# Nanobody designs against the FKBP-type domain of trigger factor

The target is the FKBP-type PPIase domain of trigger factor from *Mesorhizobium japonicum*.

Target sequence: GDRVSIDYVGKIDGEAFAGGAGTDQLLVLGSKEFIPGFEDQLIGTKAGDEKQVTVTFPENYQAAHLAGKEATFDVTVKEVSKPGEL

Starting nanobody, numbered sequentially along the chain: QVQLQESGGGLVQAGGSLRLSCAASGRTDIIAVMGWFRQAPGKEREFVAAIKWHDGDTNYADSVKGRFTISRDNAKNTVYLQMNSLKPEDTAVYYCAAKSSTNSLRRFNYWGQGTQVTVSS

Modelled complex:
Amino acid sequence: GDRVSIDYVGKIDGEAFAGGAGTDQLLVLGSKEFIPGFEDQLIGTKAGDEKQVTVTFPENYQAAHLAGKEATFDVTVKEVSKPGEL
Amino acid sequence: QVQLQESGGGLVQAGGSLRLSCAASGRTDIIAVMGWFRQAPGKEREFVAAIKWHDGDTNYADSVKGRFTISRDNAKNTVYLQMNSLKPEDTAVYYCAAKSSTNSLRRFNYWGQGTQVTVSS
Repeated sequence: GDRVSIDYVGKIDGEAFAGGAGTDQLLVLGSKEFIPGFEDQLIGTKAGDEKQVTVTFPENYQAAHLAGKEATFDVTVKEVSKPGEL
Repeated sequence: QVQLQESGGGLVQAGGSLRLSCAASGRTDIIAVMGWFRQAPGKEREFVAAIKWHDGDTNYADSVKGRFTISRDNAKNTVYLQMNSLKPEDTAVYYCAAKSSTNSLRRFNYWGQGTQVTVSS
């Protein structure tokens, strides 16, 4: 899948939470590096897009205060590279 | 690629102690966090403890706080889990895990084979 550079801010019940924000995060869509459901919602996005991504943290998540909770992320897509591009 | 190998599991009476070890090999230069998960029969795998590789900062599941201690030996690329005051509820297969980022949204993506810990009453 495409490689994206993103900024994001996540909220649970409308409140930002520790560890929920990121800047300049590189992610290959479909790599399964991020929590389930996150990457799929960014497929087809273009540089400059802003998208709201909603996911539920797995019940067995490594951060117990997040496990099983639904979070909404405001994501800004800054760059998109197709496979094989640098 | 990071390879992880656990050791130190076994059978212990309730109230006893065990120390688990996990040695990392391969691309160990990319390790940012190592930790332990466990899976009891019929249950989902659950987080136990993690340690940030570079500063030693630790995080524990509530169920093990005060009883378990995670530590690291950077020179040996090894993490340890000292398990004290063991209870039958701690019976599980324990998995070592690693990830290449401290980002909370990124999953642990390297896993060991697991080591059985059985706590008898």

All structures here are computer models, and every effect on binding is predicted from them rather than measured.

## Design 1: L105I, R106Y, N109H

With L105I, R106Y and N109H in CDR3, the nanobody is predicted to bind far better. The starting sequence has no reliable docked position, whereas this design settles onto the target.

Ile105 nestles among target Tyr8, Leu27, Phe34, Phe38 and Phe73, a hydrophobic pocket suited to an aliphatic side chain, and forms a backbone-to-backbone hydrogen bond with target Ile35. Tyr106 lies against target Glu33 and Phe34. His109 rests on target Lys32 and Glu33 and hydrogen-bonds to the Lys32 backbone. The swaps share the credit, and this design becomes the template.

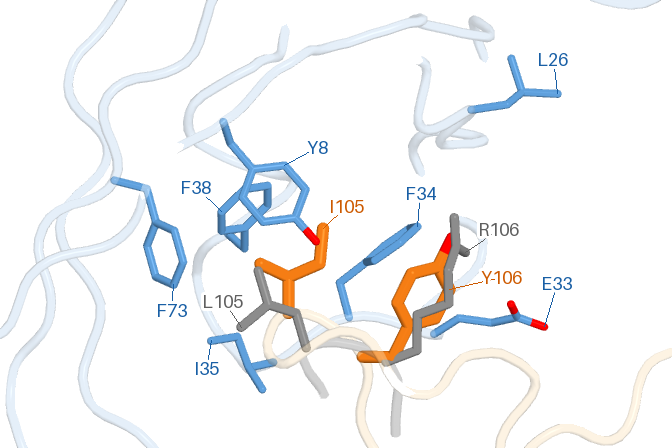
L105I and R106Y near target Tyr8, Glu33, Phe34 and Phe38, with old side chains in gray, new ones in orange and target residues in blue. Only one of the repeated predictions is pictured each time, with dashes for its possible hydrogen bonds; the text follows the consensus of the predictions, so the two can differ.

## Design 2: N103Q

The CDR3 swap N103Q is predicted to be beneficial. Asn103 hydrogen-bonds to target Gln25. Gln103, one methylene longer, leans on Gln25 and hydrogen-bonds to target Tyr8 instead. The extra reach probably lets the amide secure the pocket's edge. Gln103 joins the template.

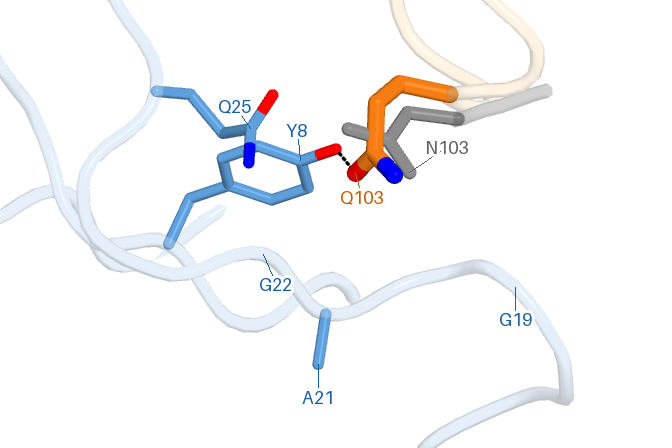
N103Q with target Tyr8, Ala21 and Gln25.

## Design 3: R107N

R107N, also in CDR3, is predicted to be neutral. Arg107 hydrogen-bonds to the backbone of target Lys32 and Phe34 and lies against Phe34 and Ile35. Asn107 keeps only the Ile35 contact and the position's main-chain bond to target Glu33. Arginine's additional bonds therefore seem dispensable, and the template is unchanged.

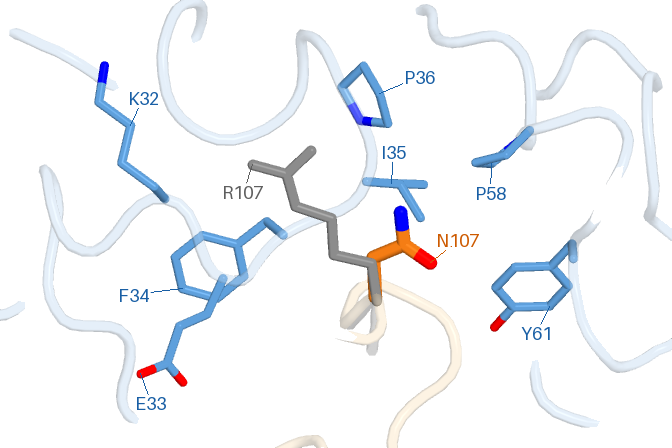
R107N with target Lys32, Glu33, Phe34 and Ile35.

## Design 4: S104W, F108I

The modelled interface deteriorates sharply with S104W and F108I in CDR3. In the template, Ser104 touches target Phe57 and hydrogen-bonds to the Gly19 backbone, while its own backbone bonds to target Tyr61. Phe108 rests on target Gln62.

The variant cannot be placed reliably. Tryptophan may be too large for serine's niche, though losing the ring at 108 could also matter. Both swaps are dropped.

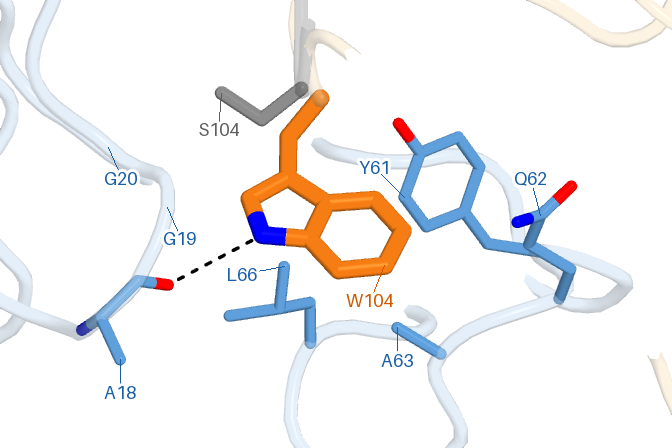
S104W with target Gly19, Gly20, Tyr61 and Gln62.

## Design 5: R107E, H109L

Combining R107E with H109L in CDR3 ranks far lower. No dependable pose remains. Glutamate would bring negative charge near target Glu33 and the backbone carbonyls around it, and leucine cannot reproduce the His109 hydrogen bond to target Lys32. Either could be responsible, and neither is kept.

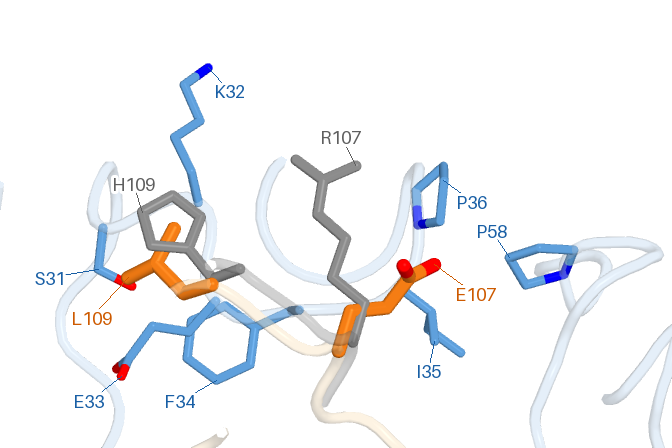
R107E and H109L with target Lys32, Glu33 and Ile35.

## Design 6: Y110L

Y110L, at the end of CDR3, makes the modelled interaction much weaker. Tyr110 hydrogen-bonds to target Glu33, and with leucine the docking becomes uncertain. Leucine lacks both the hydroxyl and the ring that positions it, so the lost bond is a plausible cause. Tyr110 stays.

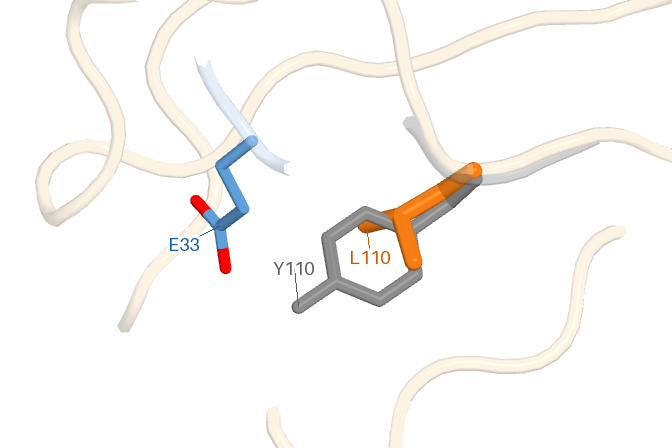
Y110L laid onto the earlier design's pose, with target Glu33.

## Design 7: S104D, Y106W

The design carrying S104D and Y106W is predicted to bind far worse. The model finds no convincing placement. Aspartate would put a charge beside target Phe57, and tryptophan may not fit where Tyr106 meets target Glu33 and Phe34. These effects cannot be separated, and the template stands.

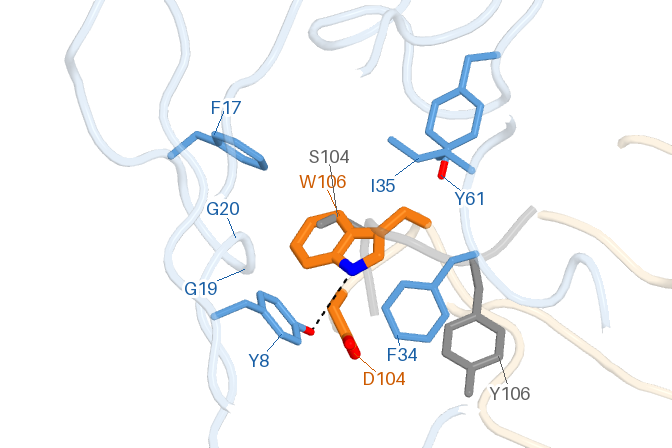
S104D and Y106W with target Tyr8, Gly19, Phe34 and Tyr61.

## Design 8: R107G

R107G is predicted to be strongly deleterious. Gly107 keeps the main-chain bond to target Glu33 but loses all of arginine's side-chain contacts. Since asparagine is tolerated and still touches target Ile35, the likely costs are that missing contact and glycine's added flexibility. Arg107 remains in the template.

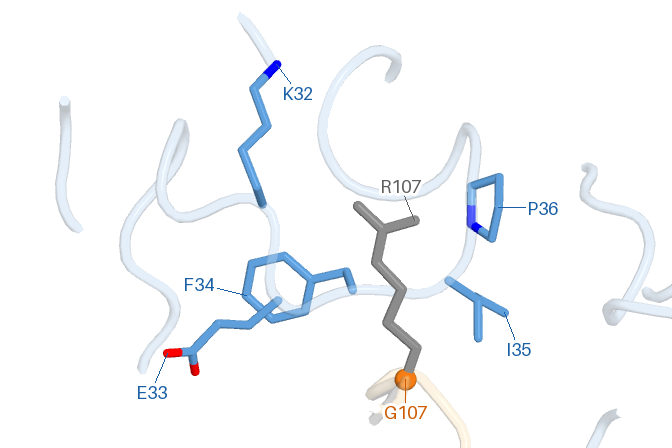
R107G with target Glu33, Phe34 and Ile35.

## Design 9: Y106D

With Y106D alone, the design ranks far lower. It has no trustworthy pose. Aspartate removes the ring that covers target Glu33 and Phe34 and would set one carboxylate near another, both plausible penalties. The swap is discarded.

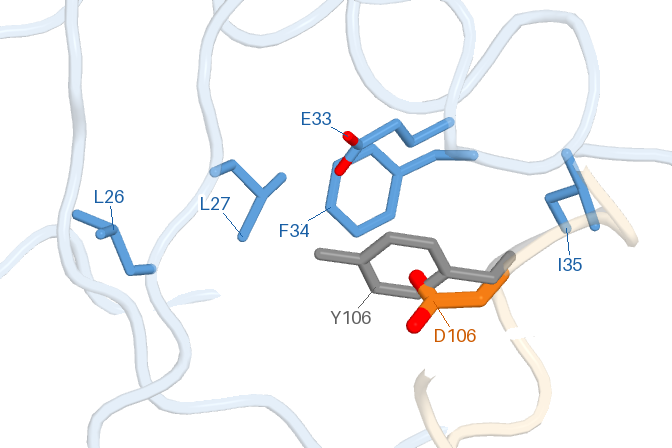
Y106D with target Leu27, Glu33 and Phe34.

## Design 10: S100L, Y106H, F108T

Together, the CDR3 swaps S100L, Y106H and F108T greatly weaken the modelled interaction. The binding position is no longer well defined. Leucine cannot make the Ser100 hydrogen bond to target Glu33, histidine offers target Phe34 a smaller, more polar ring, and threonine has less surface for target Gln62. No single swap can be blamed, and none is retained.

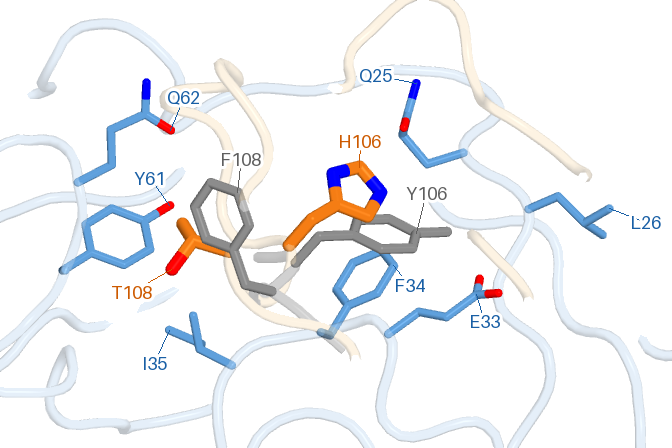
Y106H and F108T with target Glu33, Phe34 and Gln62.

## Design 11: I105V

The conservative swap I105V is predicted to bind far worse. Val105 still touches target Tyr8, Phe38 and Phe73 and keeps the backbone bond to Ile35, but it no longer reaches Leu27 or Phe34. Removing just one carbon apparently leaves the pocket underfilled. Ile105 stays.

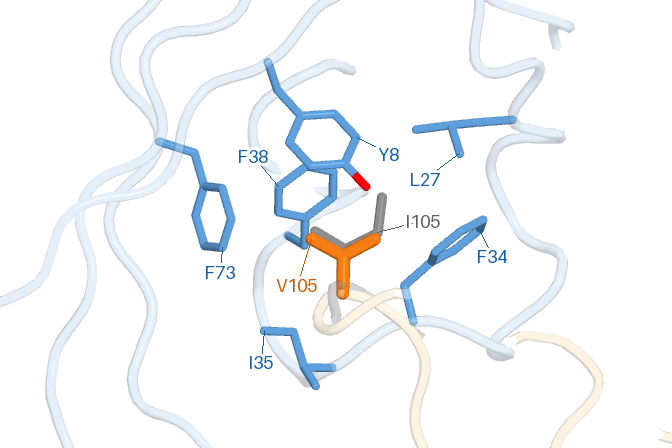
I105V with target Tyr8, Leu27, Phe34, Phe38 and Phe73.

## Design 12: S104V, R107F

The modelled interface improves with S104V and R107F. Val104 gives up serine's hydrogen bond to target Gly19 but keeps the backbone bond to Tyr61. Its contacts spread from target Phe57 to Tyr8, Gly20, Tyr61 and Phe73.

Phe107 loses arginine's bonds to target Lys32 and Phe34 and its packing against Phe34. It retains the Glu33 main-chain bond and the Ile35 contact, and extends to target Pro58, Asn60 and Tyr61. Both swaps trade polar contacts for nonpolar surface, which probably suits this aromatic-rich region. The pair enters the template.

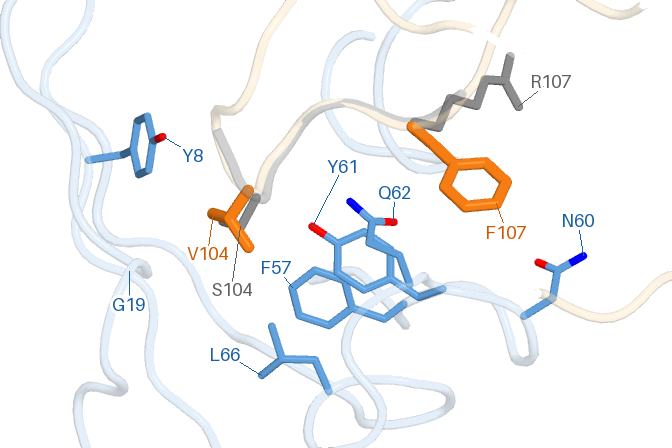
S104V and R107F with target Tyr8, Phe57, Asn60 and Tyr61.

## Design 13: Q103V, Y110F

This design, with Q103V and Y110F, ranks lower. Val103 only grazes target Tyr8 and Gln25, and Phe110 hardly meets target Glu33, so the hydrogen bonds to Tyr8 and Glu33 disappear. Binder Val104 also loses touch with target Gly20. Polar groups seem useful at these positions, although their separate contributions are unresolved. The template keeps Gln103 and Tyr110.

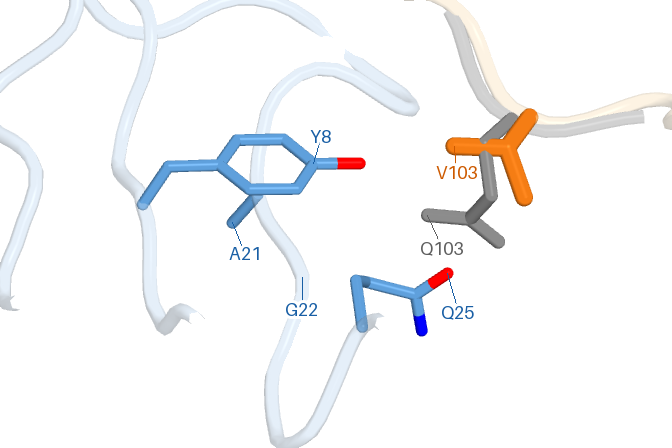
Q103V with target Tyr8, Gly22 and Gln25.

## Design 14: S100R, F107R, H109L

S100R, F107R and H109L are jointly predicted to be strongly deleterious. Arg100 replaces serine's hydrogen bond to target Glu33 with a salt bridge and packing. Arg107 bonds to the target's Lys32 and Glu33 backbone and touches Phe34, but abandons Ile35, Pro58, Asn60 and Tyr61.

Leu109 touches only target Glu33, forfeiting histidine's hold on Lys32, and binder Tyr110 loses its Glu33 bond. The salt bridge seems unable to offset these losses, and the swaps are set aside.

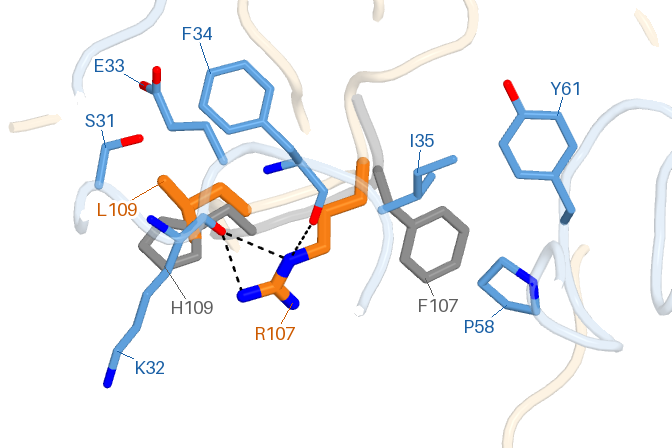
F107R and H109L with target Lys32, Glu33, Ile35 and Tyr61.

## Design 15: Y106R, F107N, F108M

Predicted binding is far worse with Y106R, F107N and F108M. The complex cannot be modelled with confidence. These swaps strip consecutive aromatic rings from a stretch that covers target Glu33 to Ile35, Pro58 and Asn60 to Gln62. Asn107 is tolerated in Design 3, though there it replaces arginine in an earlier template. All three rings stay.

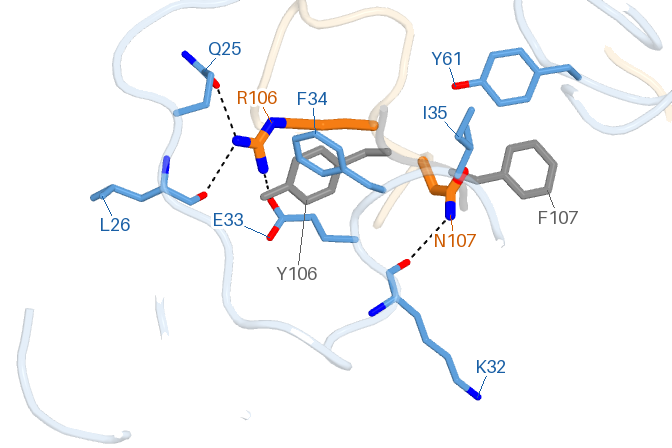
Y106R and F107N with target Glu33, Phe34, Ile35 and Tyr61.

## Design 16: S100R, F107V

S100R with F107V leaves the modelled interaction about as strong as before. Arg100 again forms a salt bridge with target Glu33. Val107 keeps the Glu33 main-chain bond and the Ile35 contact and adds target Phe34, but falls short of Pro58, Asn60 and Tyr61. In CDR2, binder Asn59 loses its bond to the target's Gln62 backbone.

Gains and losses may cancel, or both swaps may matter little. The template is unchanged.

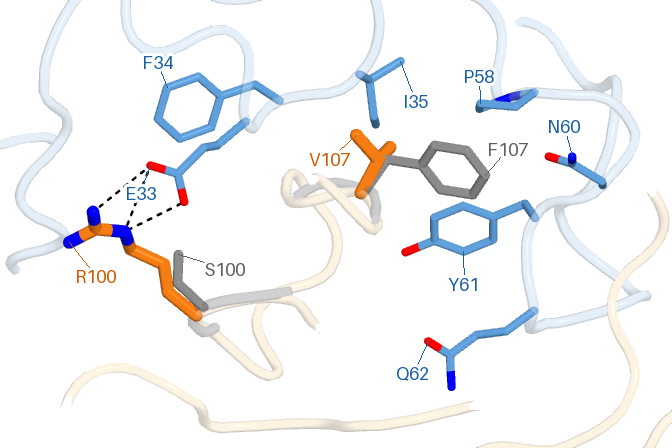
S100R and F107V with target Glu33, Ile35, Pro58 and Tyr61.

## Design 17: Q103F

Q103F ranks far lower. Phe103 lies against target Tyr8 and Gln25 and newly reaches Phe38 and Phe73, but cannot make glutamine's hydrogen bond to Tyr8. The contacts alone do not explain so large a drop. Besides losing that bond, the ring may crowd the pocket occupied by binder Ile105. Gln103 is kept.

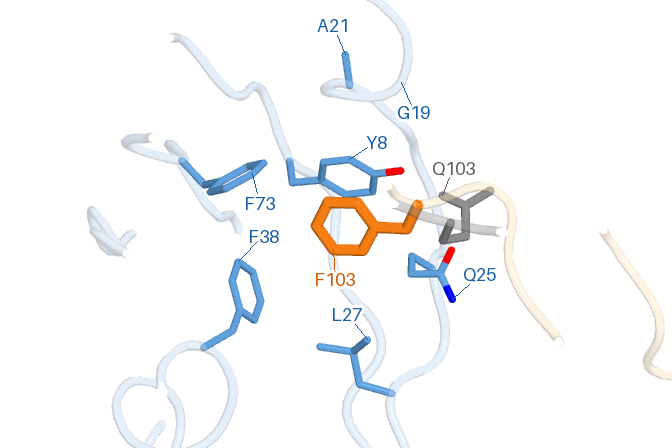
Q103F with target Tyr8, Gln25, Phe38 and Phe73.

## Design 18: Y106R

Restoring the starting residue with Y106R is predicted to be strongly deleterious. The pose becomes unreliable, even though arginine could in principle pair with target Glu33. As aspartate also fares badly, tyrosine's fit against target Glu33 and Phe34 probably matters more than charge. This suggests that R106Y contributes to the gain in Design 1. Tyr106 stays.

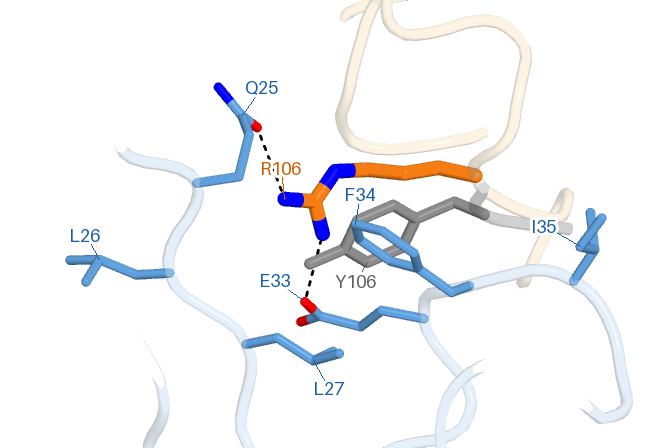
Y106R with target Leu26, Glu33 and Phe34.

## What the predictions favor

The best design is Design 12, which carries N103Q, S104V, L105I, R106Y, R107F and N109H. It has a confidently modelled interface and is predicted to bind far better than the starting nanobody.

Final sequence: QVQLQESGGGLVQAGGSLRLSCAASGRTDIIAVMGWFRQAPGKEREFVAAIKWHDGDTNYADSVKGRFTISRDNAKNTVYLQMNSLKPEDTAVYYCAAKSSTQVIYFFHYWGQGTQVTVSS

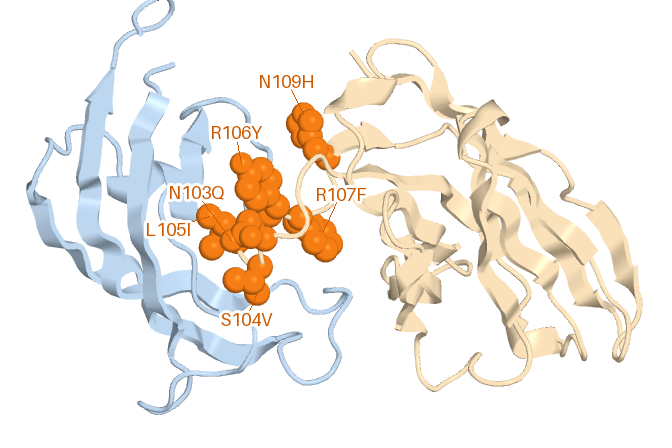
The whole final complex, with the target in pale blue, the binder in pale orange and side chains that differ from the start as orange spheres.

CDR3 carries most of the modelled interface. Outside it, binder Phe37 and the Arg45 backbone meet target Asn60, while binder Phe47 and Asn59 meet target Gln62.

At the center, the predictions favor closely fitted hydrophobic side chains. Isoleucine at 105 fills the pocket lined by target Tyr8, Leu27, Phe34, Phe38 and Phe73, and tyrosine at 106 covers target Glu33 and Phe34. Valine at 104 and phenylalanine at 107 are favored as a pair, both reaching target Tyr61. Position 107 accepts varied side chains, and those that fare well all touch target Ile35.

Around this core, the models favor hydrogen-bonding groups: glutamine at 103 for target Tyr8, and tyrosine at 110 and serine at 100 for target Glu33. Histidine at 109 and phenylalanine at 108 are worth keeping for target Lys32 and Gln62 respectively, though neither is tested alone.

The predictions argue against valine at 105, a charged residue at 106, glycine at 107, phenylalanine at 103 and leucine at 110. Tryptophan or aspartate at 104, glutamate at 107 and leucine at 109 are suspect too, but appear only in combination with other swaps.